A nanobody against a DUF5615 domain-containing protein from Phnomibacter

The starting design is a nanobody (VHH) of 123 residues whose CDR3 lies along a β-strand of the target, a DUF5615 domain-containing protein from Phnomibacter. All structures and outcomes here are computational predictions, untested by experiment.

Target sequence: MTNSIAIVTDECVDYAITTTLRNAGFEVYAISEQNPAIKDKDVLAIAFAQQALLITEDKDFGELVIRLQLPNNGILLVKMMEAHSQIKAALVLQILQQYNTTLLKAFSVLDANKFRTRSTT

Starting nanobody: QVQLQESGGGLVQPGGSLRLSCAASGDYFSSMDFGWYRQAPGHQRELVAVKSSSGSEEYTESVKGRFTISRDNARKMVYLQMNSLKPEDTAVYYCNAVLRYRNRDWDEFDFYWGQGTQVTVSS

Predicted starting complex, target first:
């Protein structure tokens, strides 16, 4: 499947996710590398400007894109705080390879045993 | 709910063959995607083969031409035929299934895993 989707990873995201996706050929803009300590609204604005999927572990992005309807190109919320970094990264990679177009302009949630997605509109 | 039970693992010599089976319980078998993954000690679990409900197949490069995934919807079985086995194929093999469904505003994808079956290739 294609590695064409642009990705922004939020600062709080386990860095193993960023490195795993880059090793698989995805172009990843990591907030932790470029724009440390910025607010969630600014992270979202960066991802929107890049036409990128935002990957985060911060559930507050749901309020920003579902309730407040802020511009976005999709959010993937990773809810696996107890999972080993390698397990998180492998599952995120699997989802991006299998469902990348589904993730665009959607709010999606990935946990250890389930993936779910809904429209932001 | 979906439960997966692997069988068919064992000890085999290099160059030998083995067929793994995965019995799936529950409804919706024909609409599910199935896969085989493997994990050797000290390594990450890796994809071996995927068979979608639409019939498309994908294999990791190291097993192409040697392994074949298949499914039998009538019997609710998934198989992995492994030929020309090498010591590098030694691992615990896991059956995986993905069930898709709609729940209100959400499209949901449930992942199911078997307990694994050991394959050992040694002389």

Numbering is sequential along each chain, without an antibody scheme. The backbones of binder Asp107, Phe109 and Phe111 hydrogen-bond to target Thr117, Phe115 and Asn113, respectively, while acidic CDR3 side chains pair with target Lys114 and Arg118. Each variant mutates the incumbent, the best binder so far, initially this design.

The first variant combines Asp105→Asn and Phe109→Leu. Asp105 forms a salt bridge with target Arg118, and Phe109 rests against target Tyr99 and Phe115. The predicted outcome, relative to the incumbent, is a large loss. No reliable pose emerges, so the contacts cannot say which mutation is responsible.

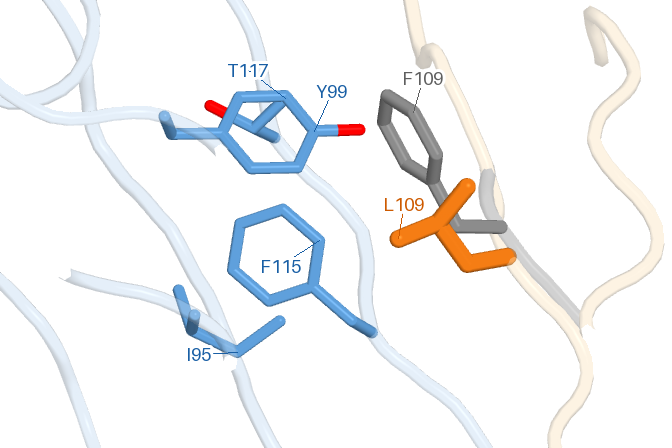
Phe109→Leu near target Tyr99 and Phe115, with the old side chain gray, the new one orange and target residues blue. Dashes in these pictures mark polar contacts in a single prediction; the description keeps to bonds found in a majority of the models.

Phe109→Thr and Phe111→Ser replace both of those rings, the second of which touches target Ile95, Asn113 and Phe115. The pair appears to be a non-event for predicted binding. The rings' hydrophobic contacts disappear, but both backbone hydrogen bonds survive and binder Glu108 settles against target Lys114. Strand pairing may be enough to hold this pose.

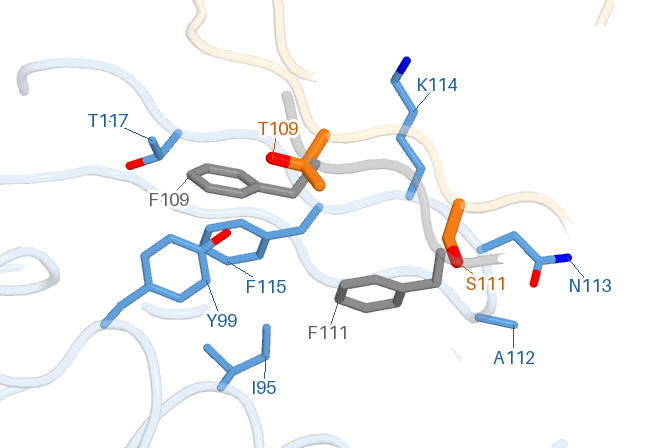
Phe109→Thr and Phe111→Ser beside target Ile95, Tyr99, Asn113 and Phe115.

Tyr101→Leu and Asp110→Glu alter residues that engage target Lys114 by a hydrogen bond and a salt bridge, respectively. Computed binding afterward is about the same. Leu101 makes no lasting contact and Glu110 merely lies against the lysine. Binder Asp33, Tyr37 and Leu47 now reach target Tyr99, Gln98 and Gln97, possibly compensating.

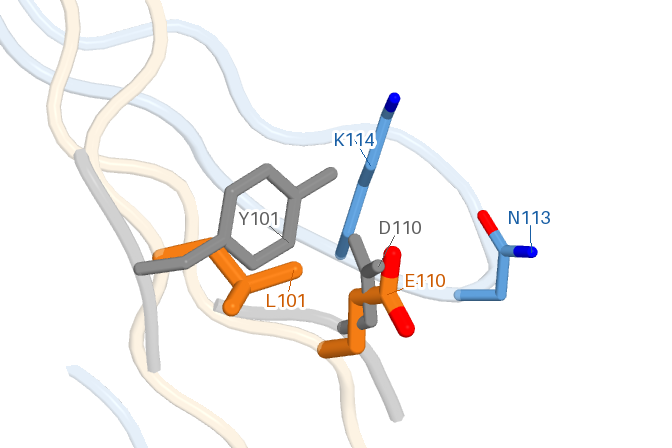
Tyr101→Leu and Asp110→Glu near target Asn113 and Lys114.

Glu108→Asp shortens a side chain that pairs with target Lys114 and lies on Arg116, while Phe111→Ser removes the ring beside target Ile95. This variant's predicted binding is far weaker than the incumbent's, with no dependable pose. Ser111 is tolerated alongside Thr109, so suspicion falls on aspartate's shorter reach or on the combination.

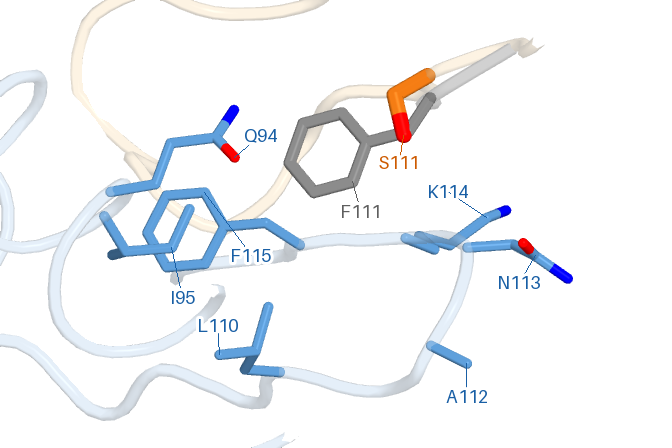
Phe111→Ser, overlaid on the incumbent's pose, near target Ile95, Asn113 and Phe115.

Tyr101→Gln and Asp110→Tyr revisit the polar partners of target Lys114. Set against the incumbent, the variant is predicted to be a roughly equivalent binder. Gln101 has no steady partner, Tyr110 leans on the lysine, and binder Tyr37 gains a hydrogen bond to target Gln98. The original bonds from these two positions again seem dispensable.

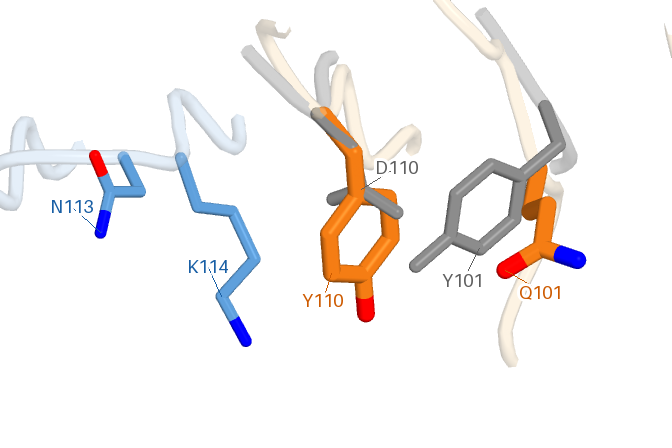
Tyr101→Gln and Asp110→Tyr beside target Asn113 and Lys114.

Trp106→Asp and Phe109→Val change the indole lying across target Phe107, Val109, Arg116, Thr117 and Arg118, and the ring beside target Tyr99. The variant is predicted to bind far more loosely, and cannot be placed with confidence. Since similarly sized threonine is tolerated at 109, the likelier cause is a small, charged group replacing tryptophan on a partly hydrophobic patch.

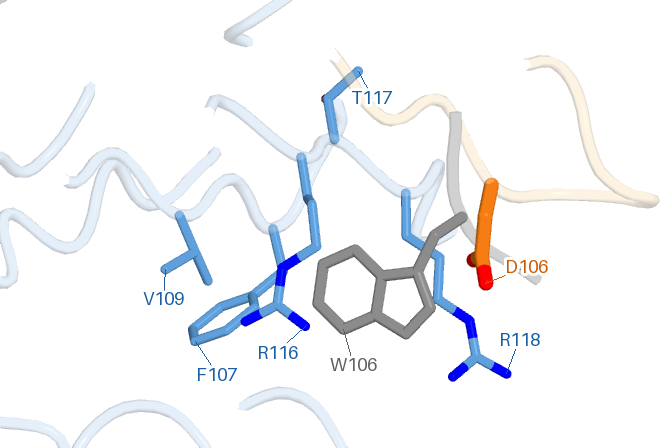
Trp106→Asp against target Phe107, Val109, Arg116, Thr117 and Arg118.

Glu58→Lys reverses a CDR2 charge that has no steady target contact, and Phe109→Tyr adds a hydroxyl to the ring touching target Tyr99 and Phe115. The computed outcome is a gain, and this variant becomes the incumbent. Tyr109 keeps the old contacts, while Lys58 hydrogen-bonds to the backbone of target Gln97. Binder Asp33 and Tyr37 bond to target Tyr99 and Gln98, and binder Leu47 meets target Gln97. Lysine plausibly suits the carbonyls near this helix's end, although neither mutation is tested alone.

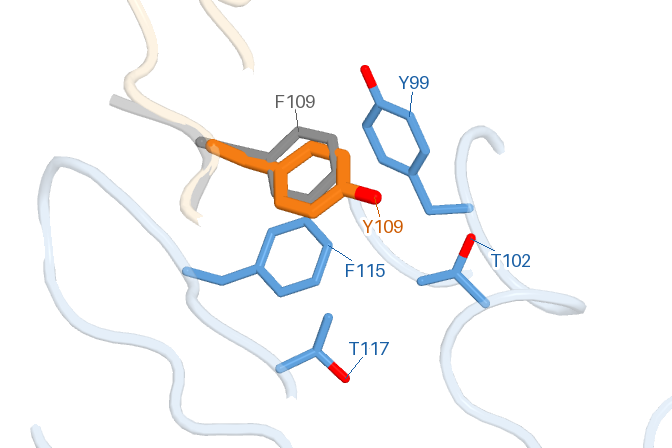
Phe109→Tyr near target Tyr99, Thr102 and Phe115.

Glu108→Arg and Tyr109→Glu alter the salt bridge to target Lys114 and the ring against target Tyr99 and Phe115. Together they amount to a large loss for predicted binding, leaving no credible pose. Arginine would face the positive target Lys114 and Arg116, and glutamate would put a charge against aromatic rings; either could be costly.

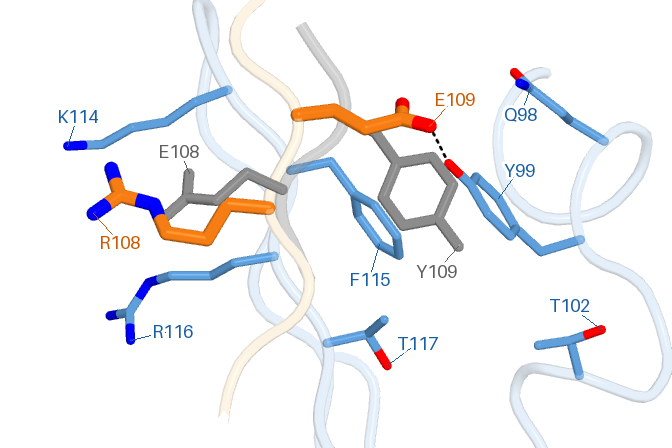
Glu108→Arg and Tyr109→Glu near target Tyr99, Lys114, Phe115 and Arg116.

Asp33→Lys replaces a CDR1 residue hydrogen-bonded to target Tyr99, and Asp107→Tyr one paired through its backbone with target Thr117. Modelled binding is essentially unchanged. Lys33 only grazes target Gln98 and Tyr99, and binder Leu47, Val50 and Val98 lose their helix contacts, while binder Phe111 picks up target Lys114. Tyr107 retains the backbone bond, which probably explains the tolerance there.

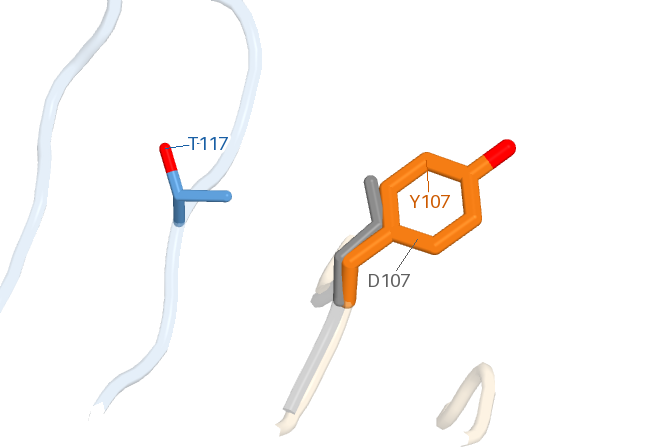
Asp107→Tyr beside target Thr117.

Asn96→Arg lengthens a residue that brushes target Gln94 and Gln98, and Asp105→Asn neutralizes one now simply resting on target Arg118. This variant's computed binding is on par with the incumbent's. Arg96 hydrogen-bonds to target Gln98, but binder Asp33, Leu47 and Val50 lose helix contacts, perhaps an even trade. Asn105 stays on the arginine, suggesting that charge at 105 is optional here.

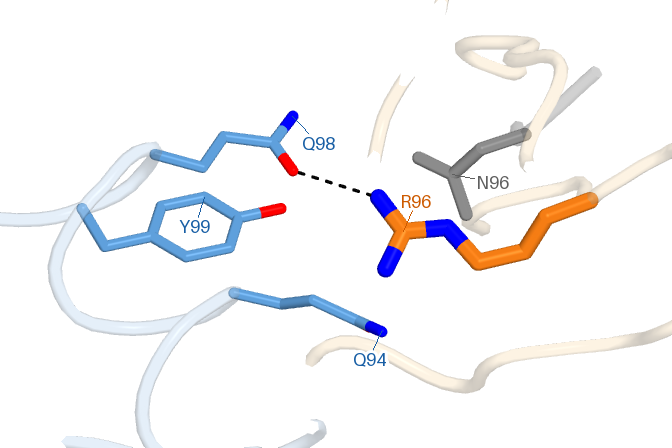
Asn96→Arg near target Gln94, Gln98 and Tyr99.

Arg100→Met changes a residue in glancing contact with target Tyr99, and Asp107→Phe again changes the partner of target Thr117. The variant is expected to bind about as well as the incumbent. Met100 remains peripheral and Phe107 keeps the backbone bond, consistent with position 107 working through its main chain.

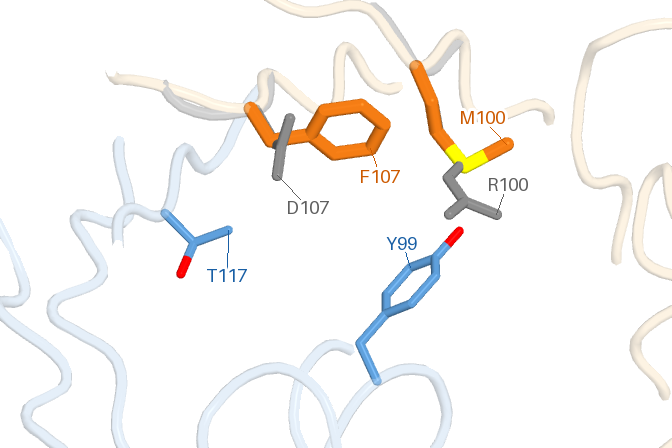
Arg100→Met and Asp107→Phe near target Tyr99 and Thr117.

Ser52→Tyr, made alone, enlarges a CDR2 residue with no steady target contact. It is predicted to bind more tightly and becomes the incumbent. Tyr52 packs against target Gln98 and Tyr99 and hydrogen-bonds to the Gln98 backbone; binder Leu47 and Tyr59 also reach target Met1. The gain belongs to this mutation, probably because tyrosine spans a gap that serine cannot, offering both a ring and a hydrogen-bond donor.

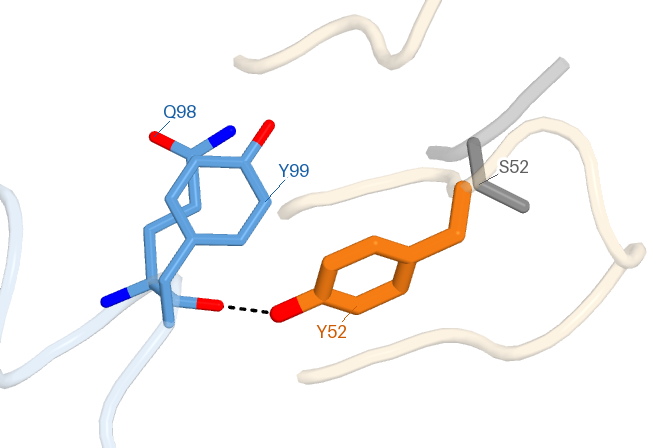
Ser52→Tyr beside target Gln98 and Tyr99.

Phe34→Val shrinks a CDR1 residue that does not engage the target, and Tyr109→Gly removes the ring against target Tyr99 and Phe115. The predicted outcome is a gain, making this the incumbent. Val34 remains out of contact, and Gly109 keeps the backbone bond. Binder Arg100 now meets target Phe115, binder Phe111 reaches target Leu91, and binder Tyr101 bonds to target Lys114, although the target Met1 contacts lapse. Removing the ring may let its neighbors settle closer, but Val34 could contribute indirectly.

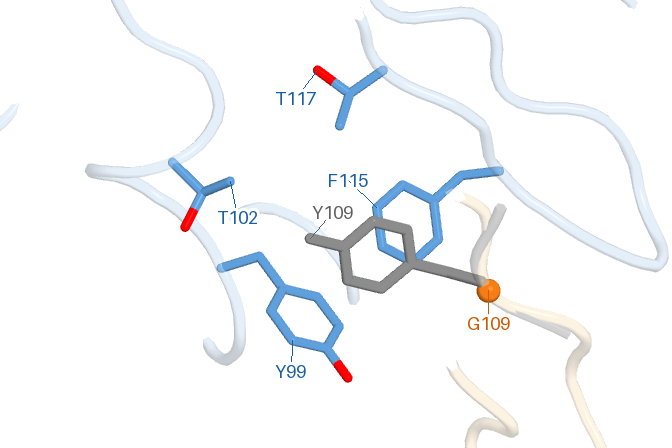
Tyr109→Gly near target Tyr99, Thr102 and Phe115.

Ser54→Asp changes a CDR2 residue without a steady partner, and Phe111→Met replaces the ring nestled among target Leu91, Ile95, Leu110, Asn113, Lys114 and Phe115. The pair is a large loss for modelled binding. The pose shifts, and neither new residue holds on to the target. With the ring at 109 gone, the interface may depend more on Phe111, though Asp54 cannot be excluded.

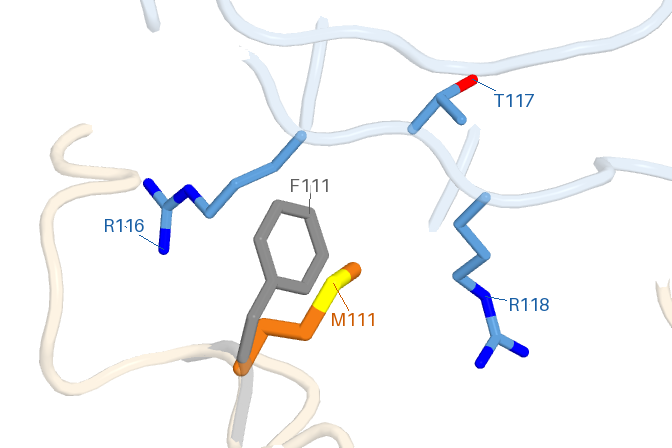
Phe111→Met, with the incumbent overlaid on the variant's pose, and target Arg116, Thr117 and Arg118.

Ser31→Asp alters a noncontacting CDR1 residue, and Gly109→Tyr restores a ring where only the backbone engages target Phe115. Predicted binding is weaker. Asp31 finds no partner. Tyr109 regains target Tyr99 and Phe115, and binder Asp105 rests on target Arg118, but binder Arg100 loses target Phe115 and binder Phe111 loses target Leu91. This reversal supports the idea that the ring crowds its neighbors, without ruling out a cost from Asp31.

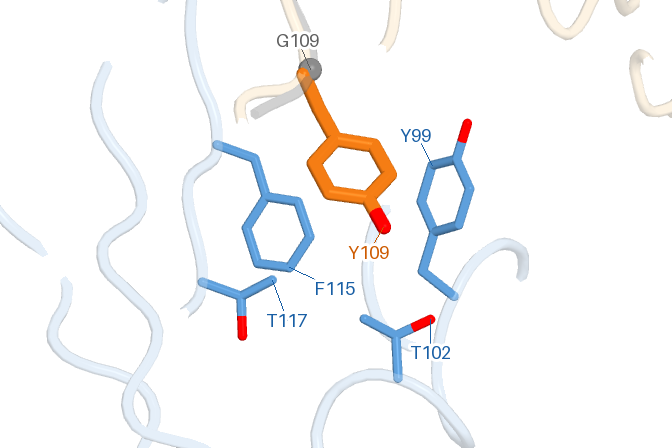
Gly109→Tyr near target Tyr99, Thr102 and Phe115.

Asp33→Gln replaces a hydrogen-bond partner of target Tyr99, and Phe111→Arg replaces the ring among target Leu91, Ile95 and Phe115. This variant's computed binding is far weaker than the incumbent's, and its pose is unresolved. Because position 33 tolerates lysine in an earlier design, a charge in the hydrophobic site at 111 is the likelier explanation.

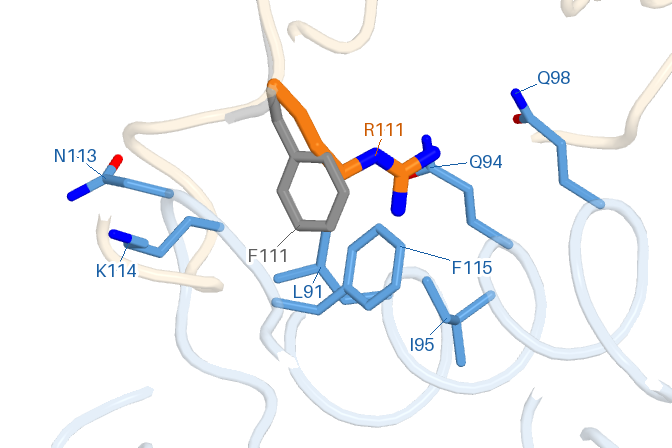
Phe111→Arg, overlaid on the incumbent's pose, near target Leu91, Ile95 and Phe115.

The best design overall carries Phe34→Val, Ser52→Tyr, Glu58→Lys and glycine in place of the original Phe109. Its interface is modelled confidently, and its predicted binding is far better than at the start.

Final nanobody: QVQLQESGGGLVQPGGSLRLSCAASGDYFSSMDVGWYRQAPGHQRELVAVKYSSGSEKYTESVKGRFTISRDNARKMVYLQMNSLKPEDTAVYYCNAVLRYRNRDWDEGDFYWGQGTQVTVSS

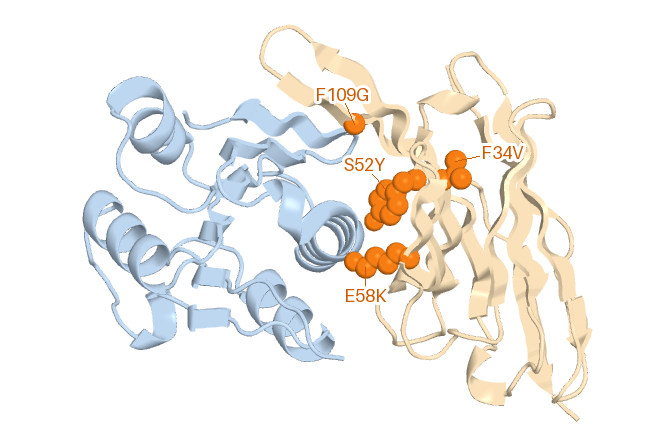
The final complex, with the target pale blue, the binder pale orange and side chains that differ from the start as orange spheres.

For this target, the predictions favor a CDR3 whose backbone pairs with target Asn113, Phe115 and Thr117. Around that pairing, they favor binder Trp106 over target Phe107 and Val109, binder Glu108 beside target Lys114 and Arg116, and binder Phe111 against target Leu91, Ile95 and Phe115, especially with glycine at binder position 109. Glycine appears preferable to tyrosine there once Tyr52 is present. They also favor a second hold on the helix at target Gln97 to Tyr99, where binder Tyr52 and Lys58 bond to the backbone, supported by binder Asp33 and Tyr37.

Binder positions 101, 107 and 110 accept varied side chains. The changes to avoid, all inferred from paired mutations, are replacing Trp106 with an acid, shortening Glu108 or reversing its charge, putting glutamate at 109, and giving up Phe111 in the final design.